The target is a Pseudomonadota protein annotated as polyketide cyclase / dehydrase and lipid transport, or possibly one domain of it.

Target sequence: MFKWTHSEEINTEASAEQVWAMWEDAATWPCWDHELEWVELLGAFKTGTLGQMKPKKGPKVIFTLDKVIKDVCFSNYAKLPFTRMTFDHEYISSKKSGSSNNKIRHTVTMFGILSPLFGMIIGSKIRLHLRDAMIEMNRRALTENKTIP

Starting minibinder: DIYDKELKESNLGGVVPIAMFDLAKAVGSGKFSVRTSPEDPNRIVVTNHVKGDKVQVPKLVLIRLVEALLRQAEAEGNKEFADAYRKLLEKLRQ

All structures and outcomes here are computed predictions, and none has been measured in a laboratory.

## Candidate 1

The binder's Val61, early in helix 3, touches the target's Phe82, Ile113 and Leu114. What does V61P do?

Result: It ranks better and becomes the parent, the design on which further changes are made. Proline keeps the target's Phe82 and Ile113 but leaves Leu114, while the binder's Leu23 and Val57 reach target Leu117. A more compact residue may let these hydrophobic surfaces settle together, although some hydrogen bonds are lost elsewhere.

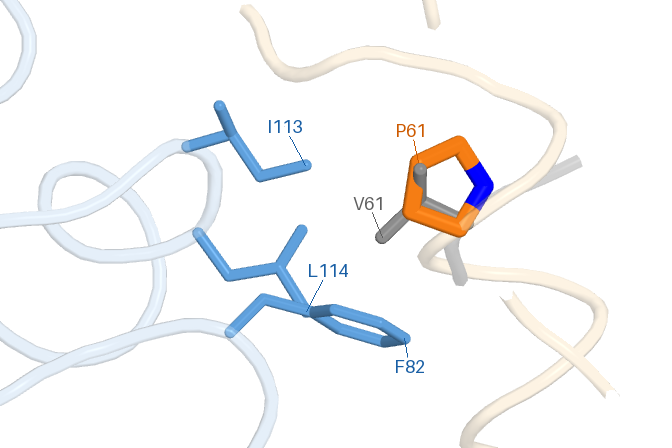
V61P, with the old side chain gray, the new one orange, and the target's Phe82, Ile113 and Leu114 blue. In every panel, a dashed line is a polar contact in that particular model; the text goes by what most predictions agree on, which may be fewer bonds.

## Candidate 2

In binder strand 3, Val55 rests against the target's Pro116 and Met120. How does V55L fare?

Result: The change is expected to reduce affinity and is dropped. Leucine adds target Leu117, but the binder's Leu23 and Val57 lose that same residue, and Val57 also loses target Pro116. The longer side chain probably displaces its neighbours.

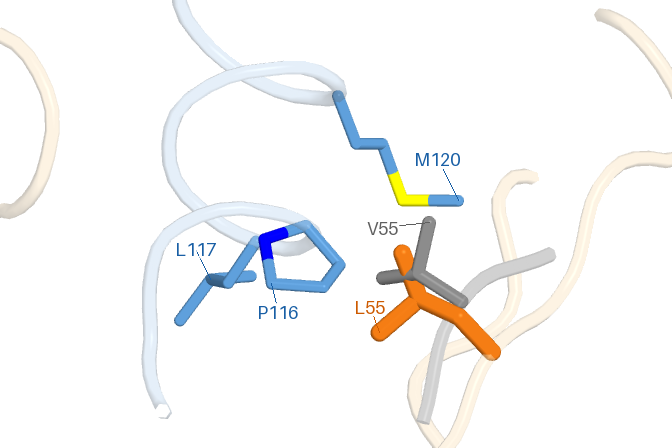
V55L beside the target's Pro116, Leu117 and Met120.

## Candidate 3

Asp53, also in binder strand 3, only grazes the target's Met120. What follows from D53I?

Result: The ranking is about level, so the parent stays. Isoleucine makes fuller contact with Met120, while binder Val57 loses target Leu117. The gain and loss may cancel.

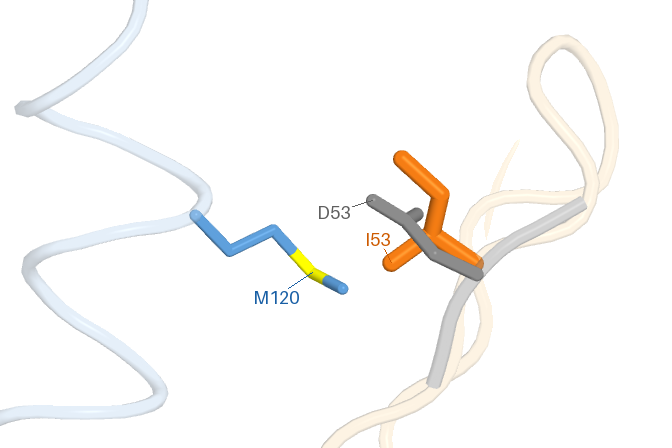
D53I beside the target's Met120.

## Candidate 4

The binder's Val15 begins helix 2 against target Ile122, and its Pro61 meets target Phe82 and Ile113. How does V15I+P61G compare with the parent?

Result: The pair underperforms in silico and is discarded. Ile15 adds target Lys125, but Gly61 loses Ile113 and scarcely reaches Phe82. Glycine's missing side chain and flexibility could be costly in a helix, though the two changes cannot be judged separately.

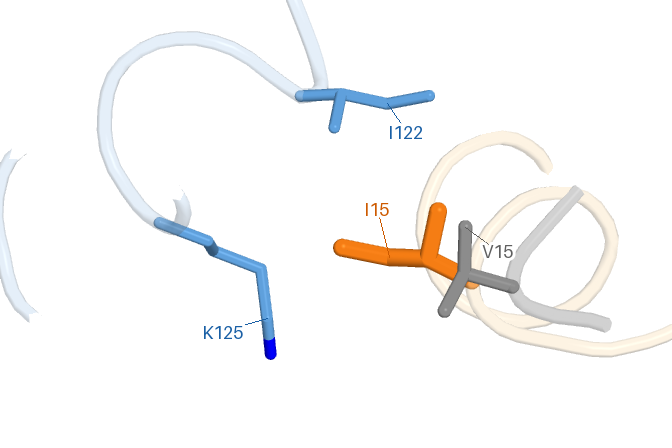
V15I with the target's Ile122 and Lys125.

## Candidate 5

The parent still has Asp53 at the fringe of target Met120. What is the effect of D53V?

Result: Predicted affinity is about the same, and aspartate stays. Valine also just brushes Met120, suggesting that this edge position gains little from a hydrophobic side chain.

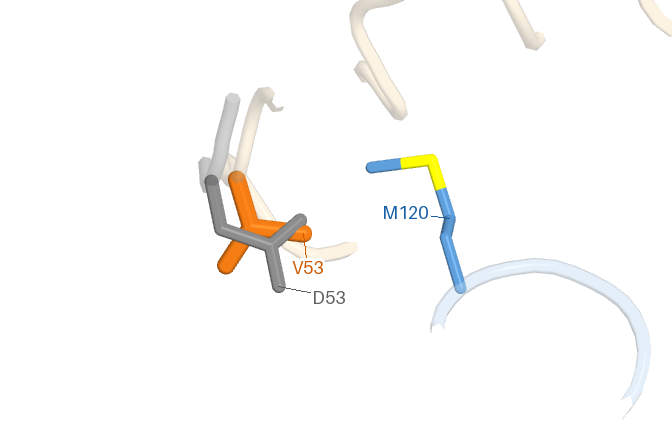
D53V near the target's Met120.

## Candidate 6

Binder Val55 lies against the target's Pro116 and Met120. What happens when V55A shortens it?

Result: The candidate ranks alongside the parent and is not adopted. Alanine retains both partners, so a methyl group seems sufficient here.

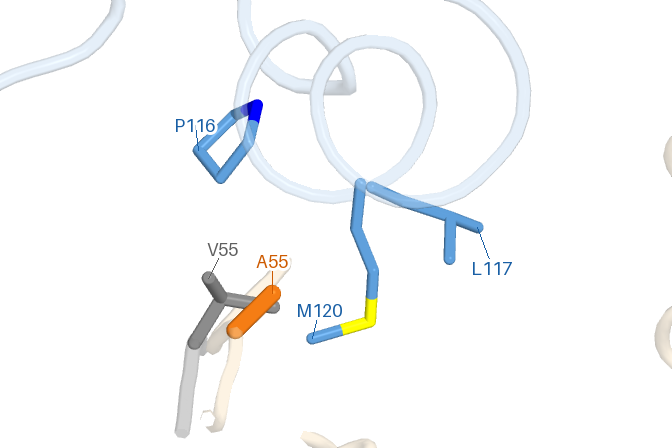
V55A with the target's Pro116, Leu117 and Met120.

## Candidate 7

Lys51 sits in a binder loop and has no lasting contact with the target. Does K51N alter the ranking?

Result: It is expected neither to help nor to hurt, and lysine remains. Asparagine finds no steady partner either, which probably explains why removing the charge matters so little.

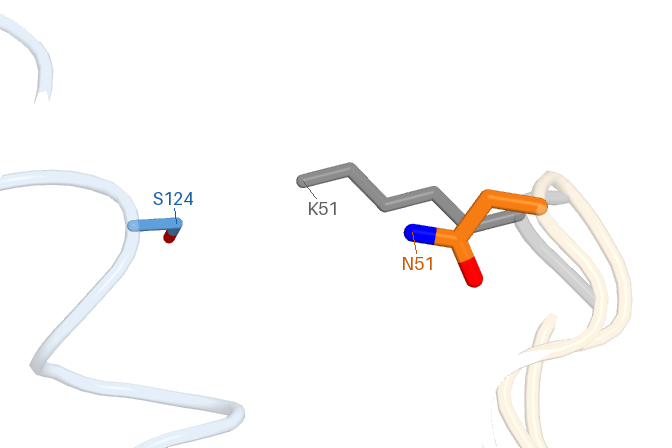
K51N with the target's Ser124.

## Candidate 8

At the start of binder helix 2, Val15 leans on target Ile122. How does V15P perform?

Result: This candidate is expected to be a stronger binder and becomes the parent. Proline keeps Ile122. Nearby, binder Asn11 gains contact with target Val61 and hydrogen bonds to the backbones of target Ile62 and Lys79. Proline often suits the first turn of a helix, and its restricted backbone may help position the preceding loop.

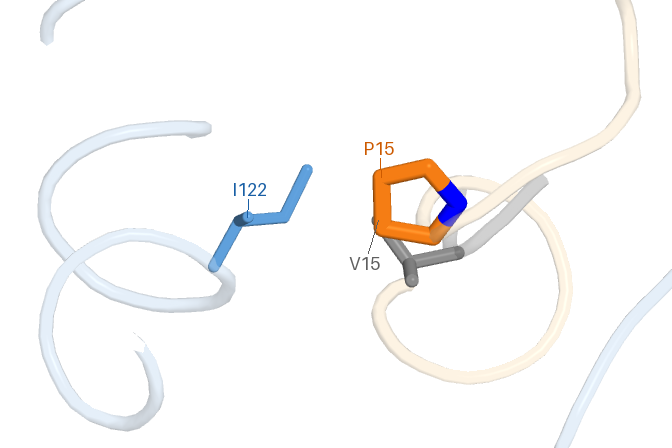
V15P beside the target's Ile122.

## Candidate 9

The binder's Val16, in helix 2, nestles among target Leu80, Pro81 and Phe118, while its Val46, in strand 2, touches target Leu117. What comes of V16A+V46L?

Result: It ranks worse, so both valines stay. Leu46 adds target Met120, but Ala16 no longer reaches Leu80, and binder Leu7 loses target Pro81. Looser packing around that target loop may outweigh the gain, although neither change is tested alone.

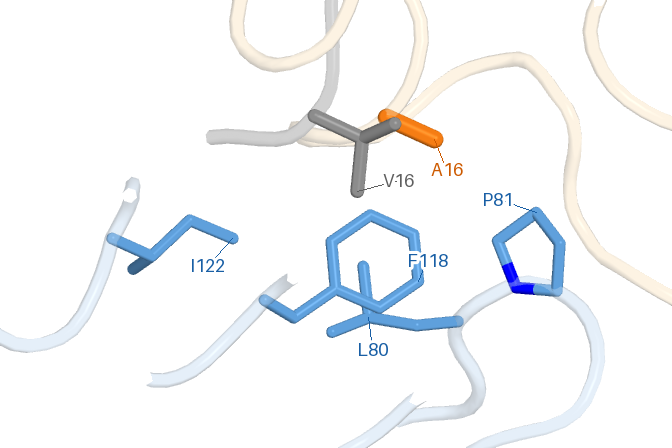
V16A among the target's Leu80, Pro81, Phe118 and Ile122.

## Candidate 10

Lys5, in binder helix 1, has no regular partner on the target. What does K5R bring?

Result: The ranking hardly moves, and the parent is retained. Arginine preserves the positive charge and likewise stays out of the interface, so the target probably sees much the same surface.

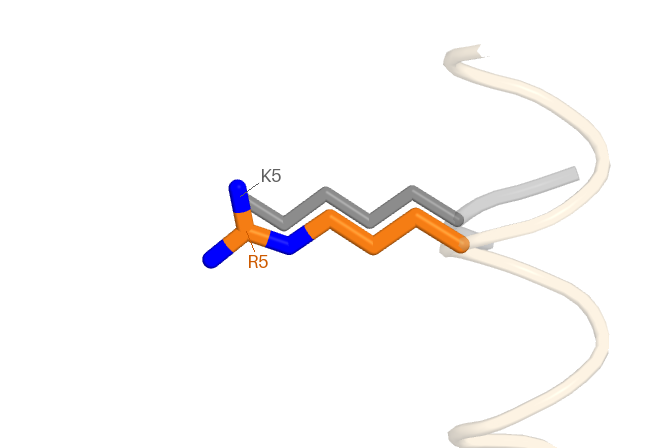
K5R, with no target residue near enough to draw.

## Candidate 11

Gly14, in the loop before binder helix 2, forms a hydrogen bond between its backbone and that of target Pro59. How does G14Y fare?

Result: It is expected to be a far weaker binder and is rejected. Tyrosine lies against the target's Pro55, Lys57 and Gly58, but the hydrogen bond disappears. Binder Pro17 also loses target Pro59, and binder Val16 loses target Phe118. The loop's close approach probably depends on glycine's small size or backbone freedom.

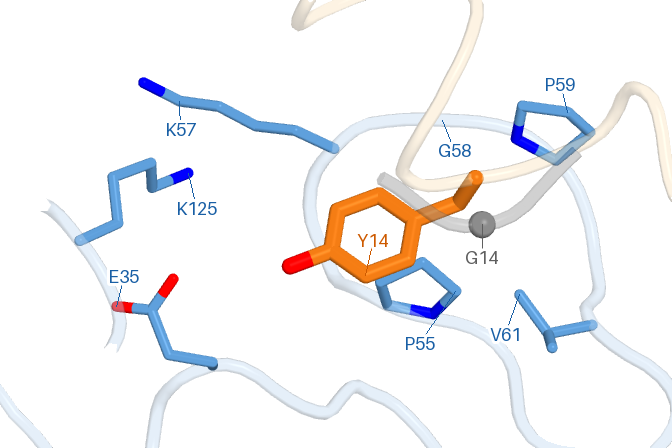
G14Y with nearby target residues, including Pro55, Lys57, Gly58 and Pro59.

## Candidate 12

The parent's Pro15 contacts target Ile122. What happens with P15Y?

Result: The change is expected to hurt, and proline stays. Tyrosine leaves Ile122 for the target's Pro55, Gly58, Pro59 and Val61, while binder Asn11 loses its hold on target Val61 and Ile62. The large ring seems to occupy a different site at the expense of the neighbouring loop.

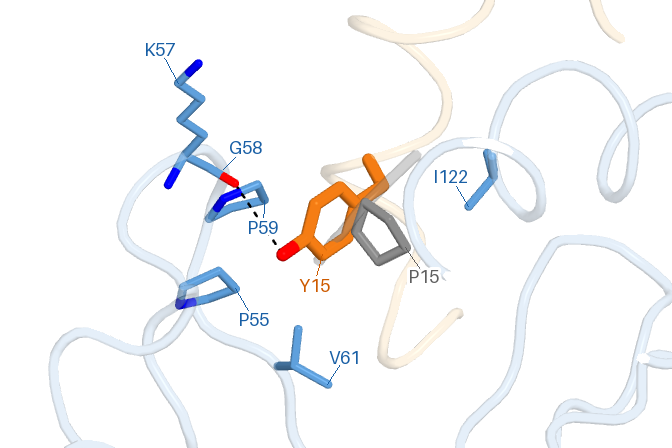
P15Y amid target residues including Pro55, Gly58, Pro59, Val61 and Ile122.

## Candidate 13

In binder helix 3, Pro61 touches target Phe82 and Ile113. Where does P61A rank?

Result: It roughly ties with the parent, which is kept. Alanine holds Phe82 but loses Ile113, and binder Asn48 gains target Met120. Proline's earlier advantage over valine may therefore owe more to compactness than to its ring.

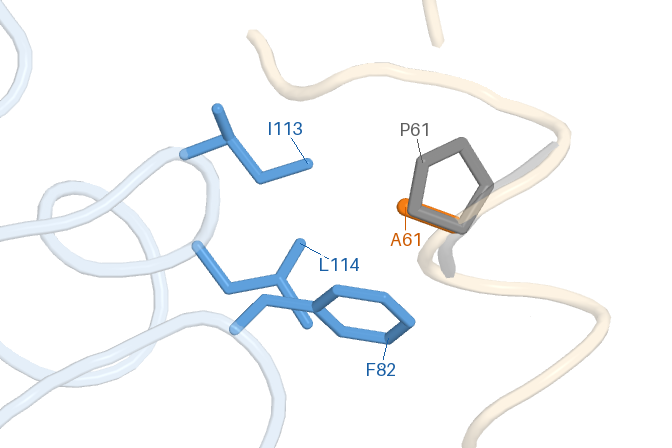
P61A beside the target's Phe82, Ile113 and Leu114.

## Candidate 14

The binder's Ala19, in helix 2, meets target Ile121 and Ile122, and its Val57, in strand 3, meets target Leu114, Pro116 and Leu117. What is the effect of A19P+V57A?

Result: Together they are expected to reduce affinity, and neither is kept. Pro19 retains both isoleucines, but Ala57 only skims Leu114, and binder Val16 loses target Pro81 and Phe118. Proline further into a helix may distort it, and alanine may leave a gap; either or both could be responsible.

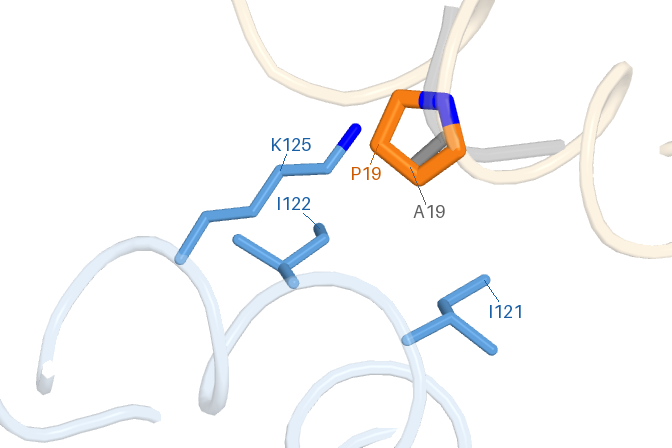
A19P with the target's Ile121, Ile122 and Lys125.

## Candidate 15

The binder's loop residue Leu12 makes only glancing contact with target Pro59 and Pro81, and its Glu76, in helix 3, has no steady target partner. How does L12I+E76M compare?

Result: The pair outperforms the parent in silico, and both changes carry forward. Ile12 settles against Pro81 and binder Met20 gains target Ile121, although binder Asn11 loses its hydrogen bonds to the target. Met76 stays outside the interface. A closer fit of isoleucine is a plausible reason, but its contribution is not isolated.

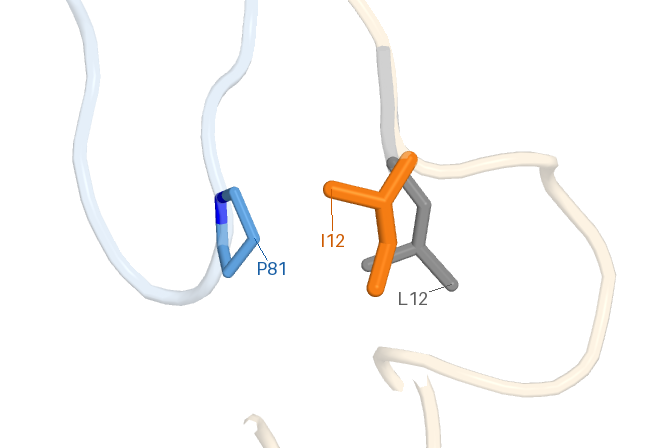
L12I beside the target's Pro81.

## Candidate 16

Pro15 still opens binder helix 2 against target Ile122. What does P15A do?

Result: It ranks far worse and is dropped. Alanine loses Ile122 and merely brushes target Pro59. Binder Gly14 loses its backbone hydrogen bond, and binder Ile12 leaves target Pro81. Proline likely supplies both hydrophobic contact and a backbone shape that holds the loop in place.

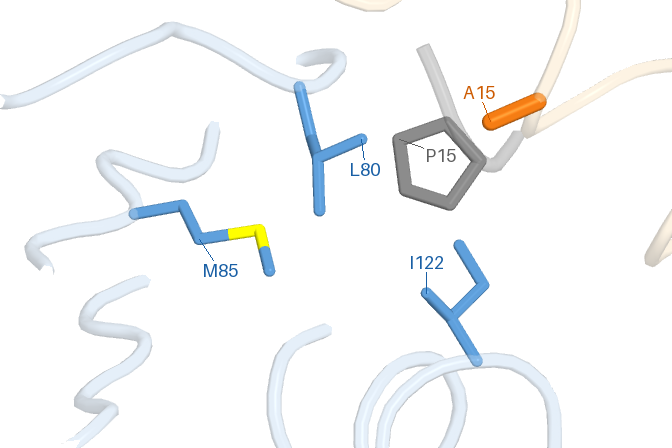
P15A with the target's Leu80, Met85 and Ile122.

## What the target favors

The best design is candidate 15, which carries L12I+V15P+V61P+E76M. It ranks far better than the start, and its interface is predicted with confidence.

Final sequence: DIYDKELKESNIGGPVPIAMFDLAKAVGSGKFSVRTSPEDPNRIVVTNHVKGDKVQVPKLPLIRLVEALLRQAEAMGNKEFADAYRKLLEKLRQ

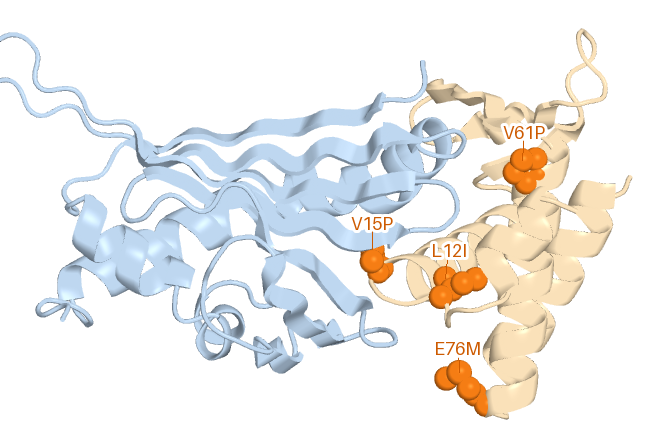
The final complex, with the target pale blue, the binder pale orange, and side chains that differ from the start as orange spheres.

The predictions favor a broad hydrophobic face covering two target patches. The binder's Tyr3, Leu7 and Ile12 cover the target loop around Pro81 and Phe82. Its Ala19, Met20, Leu23, Phe32, Val46, Val55, Val57 and Leu62 cover the target stretch from Leu114 to Ile122, while its Val16, Pro61 and Leu65 span both patches. Salt bridges, not varied here, join binder Glu6 to target Lys79 and binder Asp22 to target Lys125.

The clearest predicted preferences in the binder are glycine at 14, where tyrosine is very costly, and proline at 15, which outranks valine, tyrosine and alanine. Position 61 favors compact proline or alanine, and position 55 takes valine or alanine better than leucine. Paired changes give more tentative support for isoleucine at 12, keeping valine at 16, 46 and 57, and avoiding proline at 19 or glycine at 61. The changes tried at 5, 51 and 53 make little difference. Overall, the predictions favor side chains that fit without disturbing their neighbours over bulkier ones that gain contacts at the expense of existing packing or backbone hydrogen bonds.